Designing a minibinder for a bacterial DUF2442 protein

The starting design is a helical minibinder of 94 residues that rests mainly through its first and fourth helices on a bacterial DUF2442 domain-containing protein. Every structure and binding effect here is predicted by computation, and none is measured.

Target sequence: MPVFIDVEYLQGWSLFVVLSDGTTGALDLTPWRTQPLFAALDSERRCARVFINRHHQLEWPAGCILSAHEVYHLIKPIDEREAFS

Starting binder sequence: MSEEEQLREGKKLSVEMAIKRYPQFADLLREIAESDDIEEVLRIIKRIFERDPNIPVRLARRLLRIVYYQSDPSNEELEEKVRKVGLPERLLNQ

Computed backbone of the complex, before any changes:
Amino acid sequence: MPVFIDVEYLQGWSLFVVLSDGTTGALDLTPWRTQPLFAALDSERRCARVFINRHHQLEWPAGCILSAHEVYHLIKPIDEREAFS
Amino acid sequence: MSEEEQLREGKKLSVEMAIKRYPQFADLLREIAESDDIEEVLRIIKRIFERDPNIPVRLARRLLRIVYYQSDPSNEELEEKVRKVGLPERLLNQ
Repeated sequence: MPVFIDVEYLQGWSLFVVLSDGTTGALDLTPWRTQPLFAALDSERRCARVFINRHHQLEWPAGCILSAHEVYHLIKPIDEREAFS
Repeated sequence: MSEEEQLREGKKLSVEMAIKRYPQFADLLREIAESDDIEEVLRIIKRIFERDPNIPVRLARRLLRIVYYQSDPSNEELEEKVRKVGLPERLLNQ
């Protein structure tokens, strides 16, 4: 199963992600905004504070964590040029 | 781990990834990783812009994330510090 190796905040609730299998794409976190475990991500500023932790997962300072396995099916393939044009 | 500790760990890991992608700025990126002072970090970012005024958009976004969201300044505080250091205001719009 591929894991996250890089992330960049795009806008709103969307991230650009890079996976260990070479996948790059846009991940829209809007579906997670309604989950109780993600209630702390209540602003775009907080959403933007994402980093890749030592276990190759998305993590936020409020303690929210997402593994690549949980969101792989939601990643819309785009490349870096498309994401940052 | 506390929110402040998680922010410091995230900053360190984010800078390590930036160094791998942009080795031409590794020295300055390491200085950013070692600093806990937002004004010092902004001065180092200015040195990156002086070395290459046309840094990649993705690097500019990474730097903004490190400064703006990681240290959590008010919008007015960040604008004042960016202006005082002489950084381009477009950094704030990334």

On helix 1, the binder's Gln6 and Leu7 lie against target Pro61, and its Leu13 against target Phe51 and Asn53. On helix 4, its Arg58, Arg62 and Arg65 face an acidic patch made of target Asp6, Glu8 and Glu80. Further along, its Tyr68, Tyr69, Asp72 and Pro73 meet a target helix bearing Arg45 and Arg49.

What does the first trial, p.Tyr68Trp in the binder's helix 4, do? It is predicted to impair binding. Tyrosine leans on target Arg45, and tryptophan keeps that contact while also reaching target Ala48. The extra contact brings no benefit and does not explain the loss. Tyrosine stays.

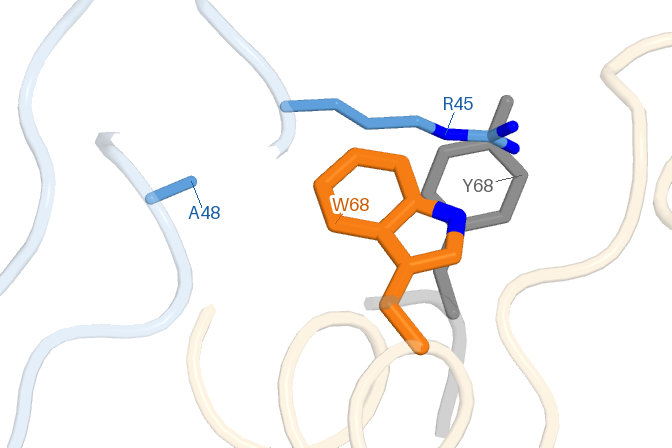
The p.Tyr68Trp mutation, with the old side chain in gray, the new in orange, and target Arg45 and Ala48 in blue. Only one of the repeated predictions is pictured each time, with dashes for its possible hydrogen bonds; only those that persist from model to model count as bonds in the text.

What about p.Gly10Leu in helix 1 with p.Asp72Glu in the loop after helix 4? The pair comes out far behind in the prediction. Glycine only grazes target Phe51, while aspartate forms salt bridges with target Arg45 and Arg49. The variant cannot be placed reliably. Leucine may crowd the interface, or the longer glutamate may misplace its charge.

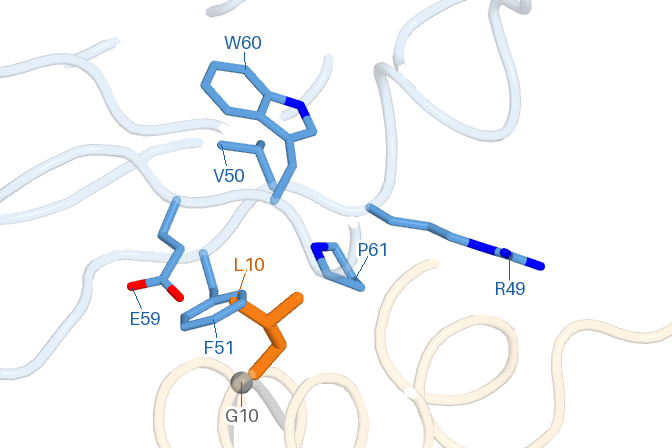
The p.Gly10Leu mutation laid onto the earlier pose, near target Phe51, Glu59 and Pro61.

How does that loop respond to p.Pro73Glu? The predicted effect is strongly negative. Proline's backbone hydrogen-bonds to target Arg45, and with glutamate no dependable pose emerges. An acid near arginine looks attractive, but proline's rigid ring may be what holds the loop in shape.

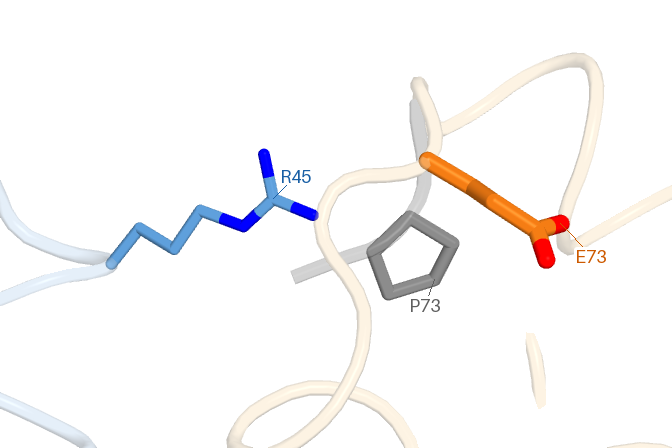
The p.Pro73Glu mutation laid onto the earlier pose, beside target Arg45.

What follows from p.Gln70Glu, at the end of helix 4? The variant is much less likely to bind, by the model. Glutamine makes no lasting contact with the target, yet replacing its amide with a charged carboxylate leaves the pose uncertain. The contacts offer no explanation.

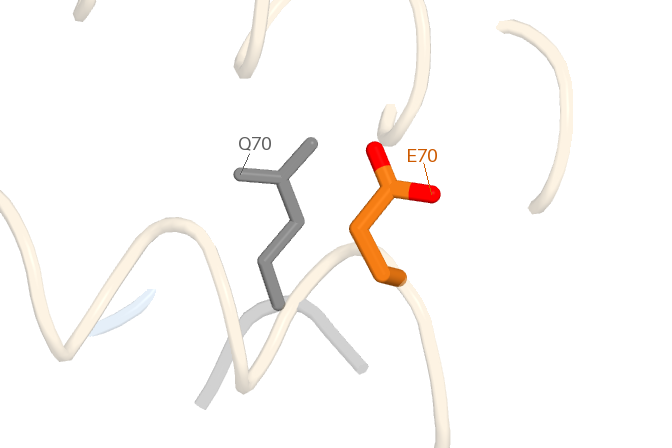
The p.Gln70Glu mutation laid onto the earlier pose, with no target residue close enough to draw.

What happens with p.Leu13Gln in helix 1? It is predicted to improve binding. Leucine rests against target Phe51 and Asn53, whereas glutamine lies against target Ile52 and hydrogen-bonds to its backbone, plausibly satisfying an exposed strand edge. Binder Gln6 and Glu9 also gain contact with target Phe51, although Glu9 loses its salt bridge to target Arg54. This becomes the best design so far.

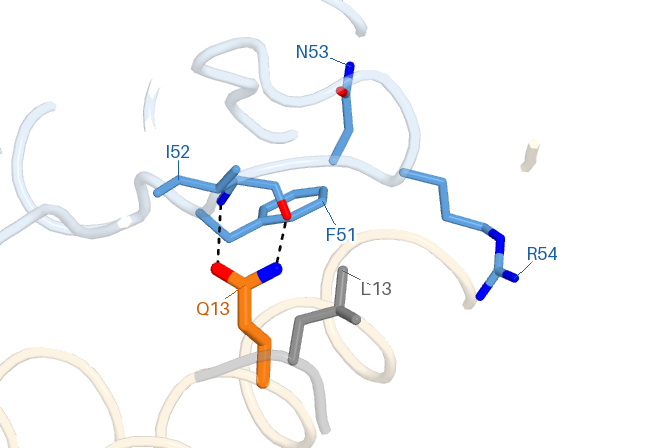
The p.Leu13Gln mutation beside target Phe51, Ile52, Asn53 and Arg54.

On that design, what does p.Ser74Thr do in the loop? The result is far inferior by the score. Serine brushes target Arg46, and threonine brushes target Arg45 instead. Despite some gains elsewhere, binder Arg58 loses its contacts with target Asp6 and Phe16, and binder Val57 leaves target Phe84. The branched side chain may alter how helix 4 sits.

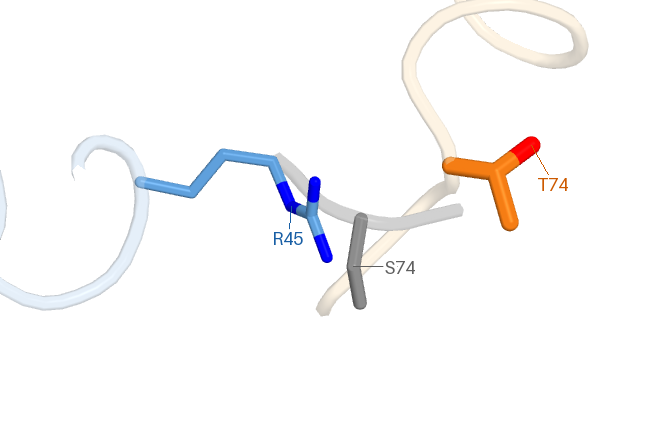
The p.Ser74Thr mutation near target Arg45, with the old binder laid onto the new pose.

How do p.Met17His in helix 1 and p.Arg58Tyr in helix 4 fare together? They are predicted to impair binding severely. Methionine touches target Asp6, while arginine pairs with target Asp6 and Glu80 and lies along target Phe16 and Phe84. The variant has no trustworthy pose. Losing a positive charge at the acidic patch is a likely cause, though neither mutation is tested alone.

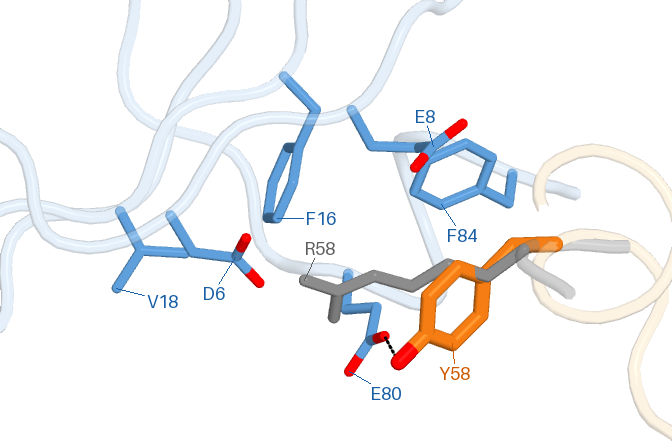
The p.Arg58Tyr mutation among target Asp6, Glu8, Phe16, Glu80 and Phe84.

What if p.Gln13Val in helix 1 accompanies p.Tyr69Ile in helix 4? This trial comes out far behind in the prediction. Glutamine and tyrosine hydrogen-bond to the backbone of target Ile52 and Val50, respectively, which neither new side chain can do. In a shifted pose, valine only skims target Ile5 and Ile52, and isoleucine meets target Phe51. Either lost bond could matter.

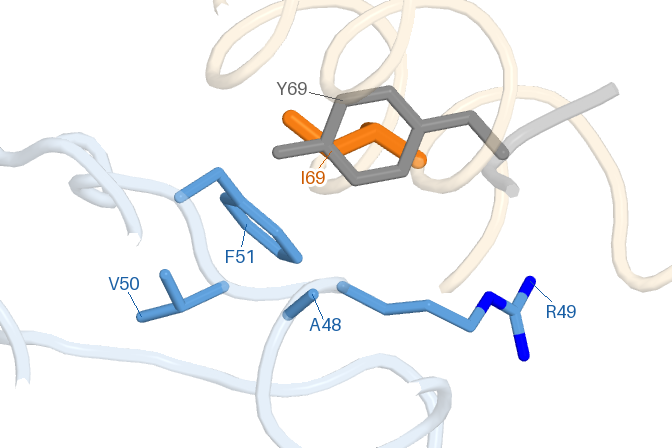
The p.Tyr69Ile mutation beside target Ala48, Arg49, Val50 and Phe51.

And p.Gln13Asn together with p.Ser74Thr? The predicted effect is large and negative. Asparagine touches target Phe51 but lacks glutamine's bond to target Ile52, perhaps because it is one carbon shorter. Threonine again trades a faint contact with target Arg46 for one with Arg45. Since threonine alone is already costly, asparagine's share is unclear.

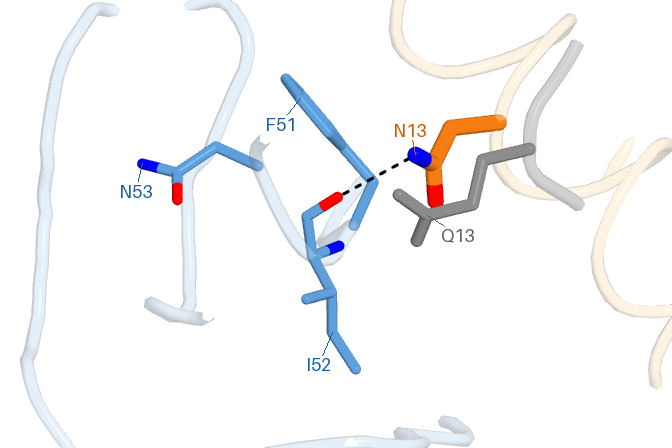
The p.Gln13Asn mutation beside target Phe51, Ile52 and Asn53.

What of p.Val67Ile in helix 4 together with p.Ser74Thr? This pair is superior by the score. Threonine now hydrogen-bonds to target Arg46, which serine only brushes. Neither valine nor isoleucine at binder position 67 holds a steady target contact, yet isoleucine is all that separates this variant from threonine alone. It may adjust the binder's own packing so that the loop sits differently. Both mutations are carried forward.

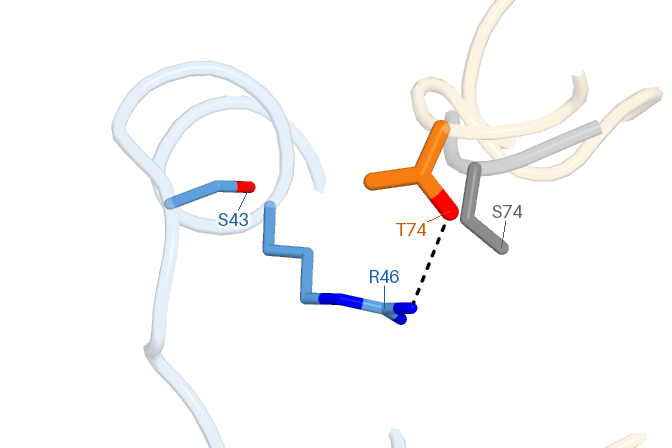
The p.Ser74Thr mutation near target Ser43 and Arg46.

What does p.Val85Ile do in helix 5? The prediction is essentially unchanged. Neither side chain engages the target, and although binder Arg65 loses contact with target Val7, that appears to cost little. Valine is kept.

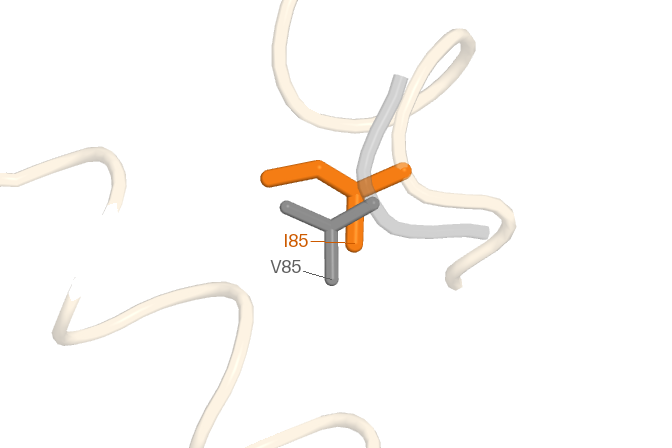
The p.Val85Ile mutation, with no target residue close enough to draw.

Where do p.Leu64Arg in helix 4 and p.Lys81Leu in helix 5 lead? They come out behind in the prediction. Binder position 64 exchanges leucine's contact with target Tyr9 for a salt bridge to target Glu44, while position 81 makes no steady contact either way. An exposed salt bridge may not repay the lost nonpolar contact, though removing lysine could also contribute.

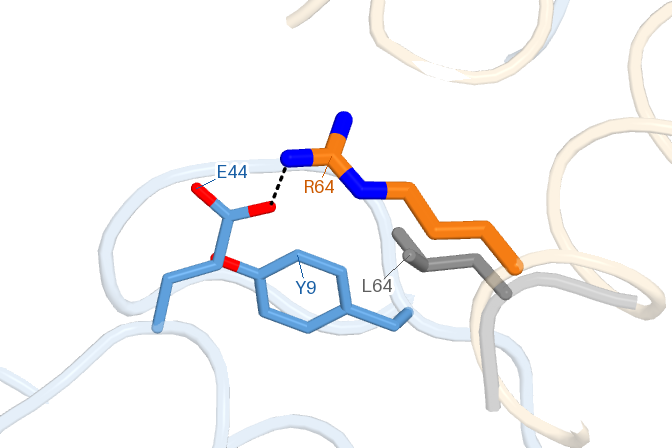
The p.Leu64Arg mutation with target Tyr9 and Glu44.

How does helix 4 take p.Val57Leu with p.Arg61Gly? By the model, binding becomes far less likely. Valine and arginine both lie against target Phe84, and arginine also touches target Glu8 and hydrogen-bonds to the backbone of target Leu10. The variant finds no reliable placement. Glycine removes that side chain and may loosen the helix, but leucine's part is unknown.

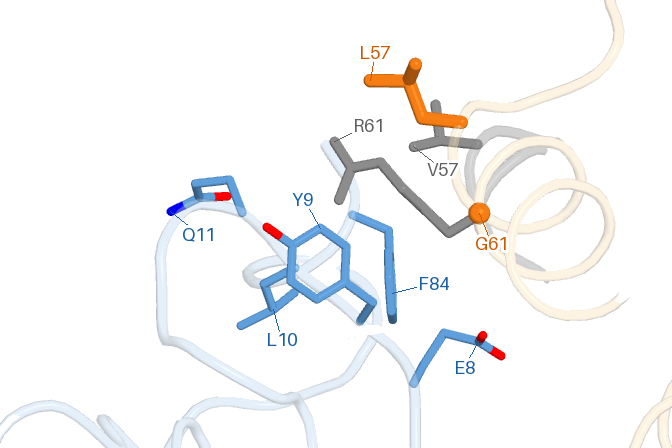
The p.Arg61Gly and p.Val57Leu mutations laid onto the earlier pose, near target Glu8, Leu10 and Phe84.

What about p.Arg61Phe with p.Arg65Glu on the same helix? The variant is far inferior by the score. Binder Arg61 bonds to the backbone of target Leu10, while binder Arg65 bonds to that of target Val7 and Val50 and pairs with target Glu8. Afterward the pose is unresolved. Phenylalanine's ring cannot donate such bonds, and glutamate probably repels target Glu8.

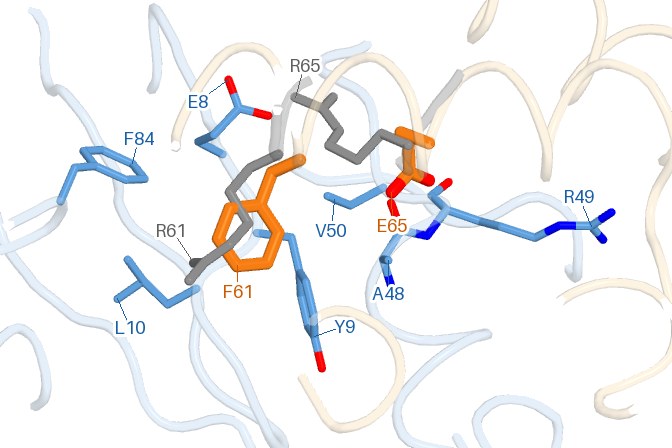
The p.Arg65Glu and p.Arg61Phe mutations laid onto the earlier pose, near target Glu8, Tyr9, Leu10 and Val50.

What comes of p.Ser35Thr in a loop and p.Phe49Tyr in helix 3? The predicted effect is positive. Neither position has a steady target contact before or after. Elsewhere, binder Asp72 and Asn75 gain bonds to target Arg45, while some contacts with target Asp6 and Phe84 lapse. An indirect effect through the binder's fold is plausible, with neither mutation isolated. This is now the best design so far.

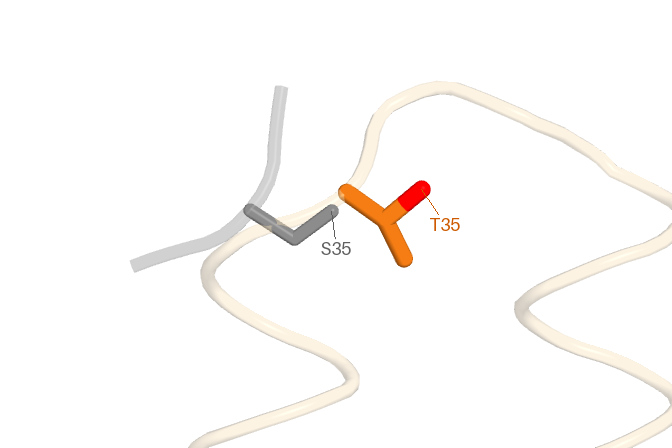
The p.Ser35Thr mutation, with no target residue close enough to draw.

How do p.Arg61Ala and p.Arg65Gly compare with that design? They are predicted to impair binding. The arginines engage target Leu10 and Tyr9, whereas the variant sits differently, with alanine against target Arg49 and glycine just reaching target Phe51. The long side chains seem to help hold helix 4 along the target strand.

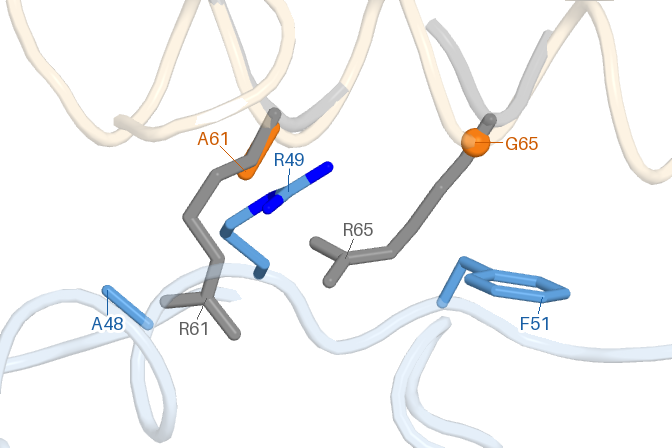
The p.Arg61Ala and p.Arg65Gly mutations near target Ala48, Arg49 and Phe51, with the old binder laid onto the new pose.

What does p.Gln13Asn do as a single mutation? It is inferior by the score. Glutamine touches target Phe51 and bonds to the backbone of target Ile52, but asparagine bonds to target Asp6 in a different pose. Both carry an amide, so reach is probably the difference.

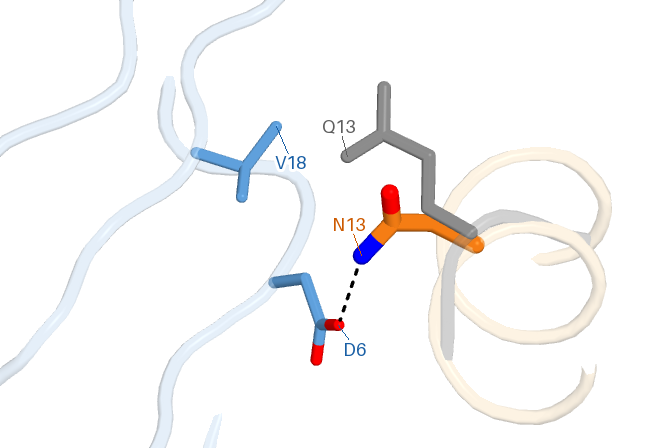
The p.Gln13Asn mutation near target Asp6 and Val18, with the old binder laid onto the new pose.

What happens with p.Thr74Arg in the loop and p.Asn75Glu at the start of helix 5? The pair falls far behind in the prediction. Threonine's light touch on target Arg45 disappears with arginine, and asparagine's hydrogen bond to that residue becomes a salt bridge with glutamate. Meanwhile binder Gln6 and Gln13 lose their bonds to the target backbone, which may outweigh the new charge pair.

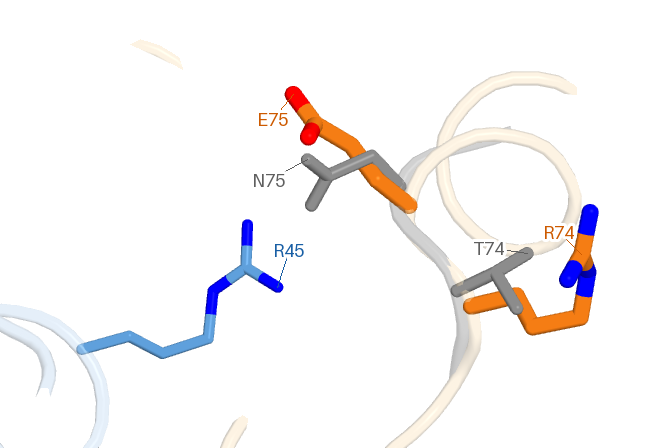
The p.Asn75Glu and p.Thr74Arg mutations near target Arg45, with the old binder laid onto the new pose.

The best design overall carries p.Leu13Gln, p.Ser35Thr, p.Phe49Tyr, p.Val67Ile and p.Ser74Thr. It comes out far ahead of the start in the prediction, and its interface is modelled with confidence.

Final binder sequence: MSEEEQLREGKKQSVEMAIKRYPQFADLLREIAETDDIEEVLRIIKRIYERDPNIPVRLARRLLRIIYYQSDPTNEELEEKVRKVGLPERLLNQ

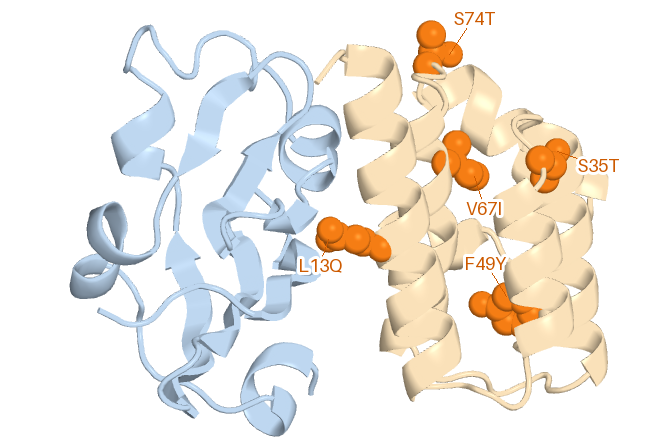
The final complex, with the target in pale blue, the binder in pale orange, and side chains that differ from the start as orange spheres.

What, then, does this target want from a binder? On helix 1, the predictions favor glutamines at positions 6 and 13, long and polar enough to bond to the backbone of target Ala62 and Ile52 while touching target Phe51, with binder Leu7 against target Pro61. On helix 4, they favor arginines at 58 and 62 for the acidic patch, and at 61 and 65 for the strand carrying target Tyr9 and Leu10. Around target Arg45 and Arg49, they favor keeping the binder's Tyr68, Tyr69, acidic Asp72, rigid Pro73 and polar Asn75. Binder Thr74 is favored only alongside Ile67, and Thr35 and Tyr49 are supported only as a pair.

The predictions disfavor shortening binder Gln13, enlarging Tyr68, or placing glutamate at 70 or 73. They also disfavor the combinations that strip arginines from helix 4 or put bulk at binder Gly10. A new contact or salt bridge is not enough in itself, and the favored designs keep both helices and the loop seated together.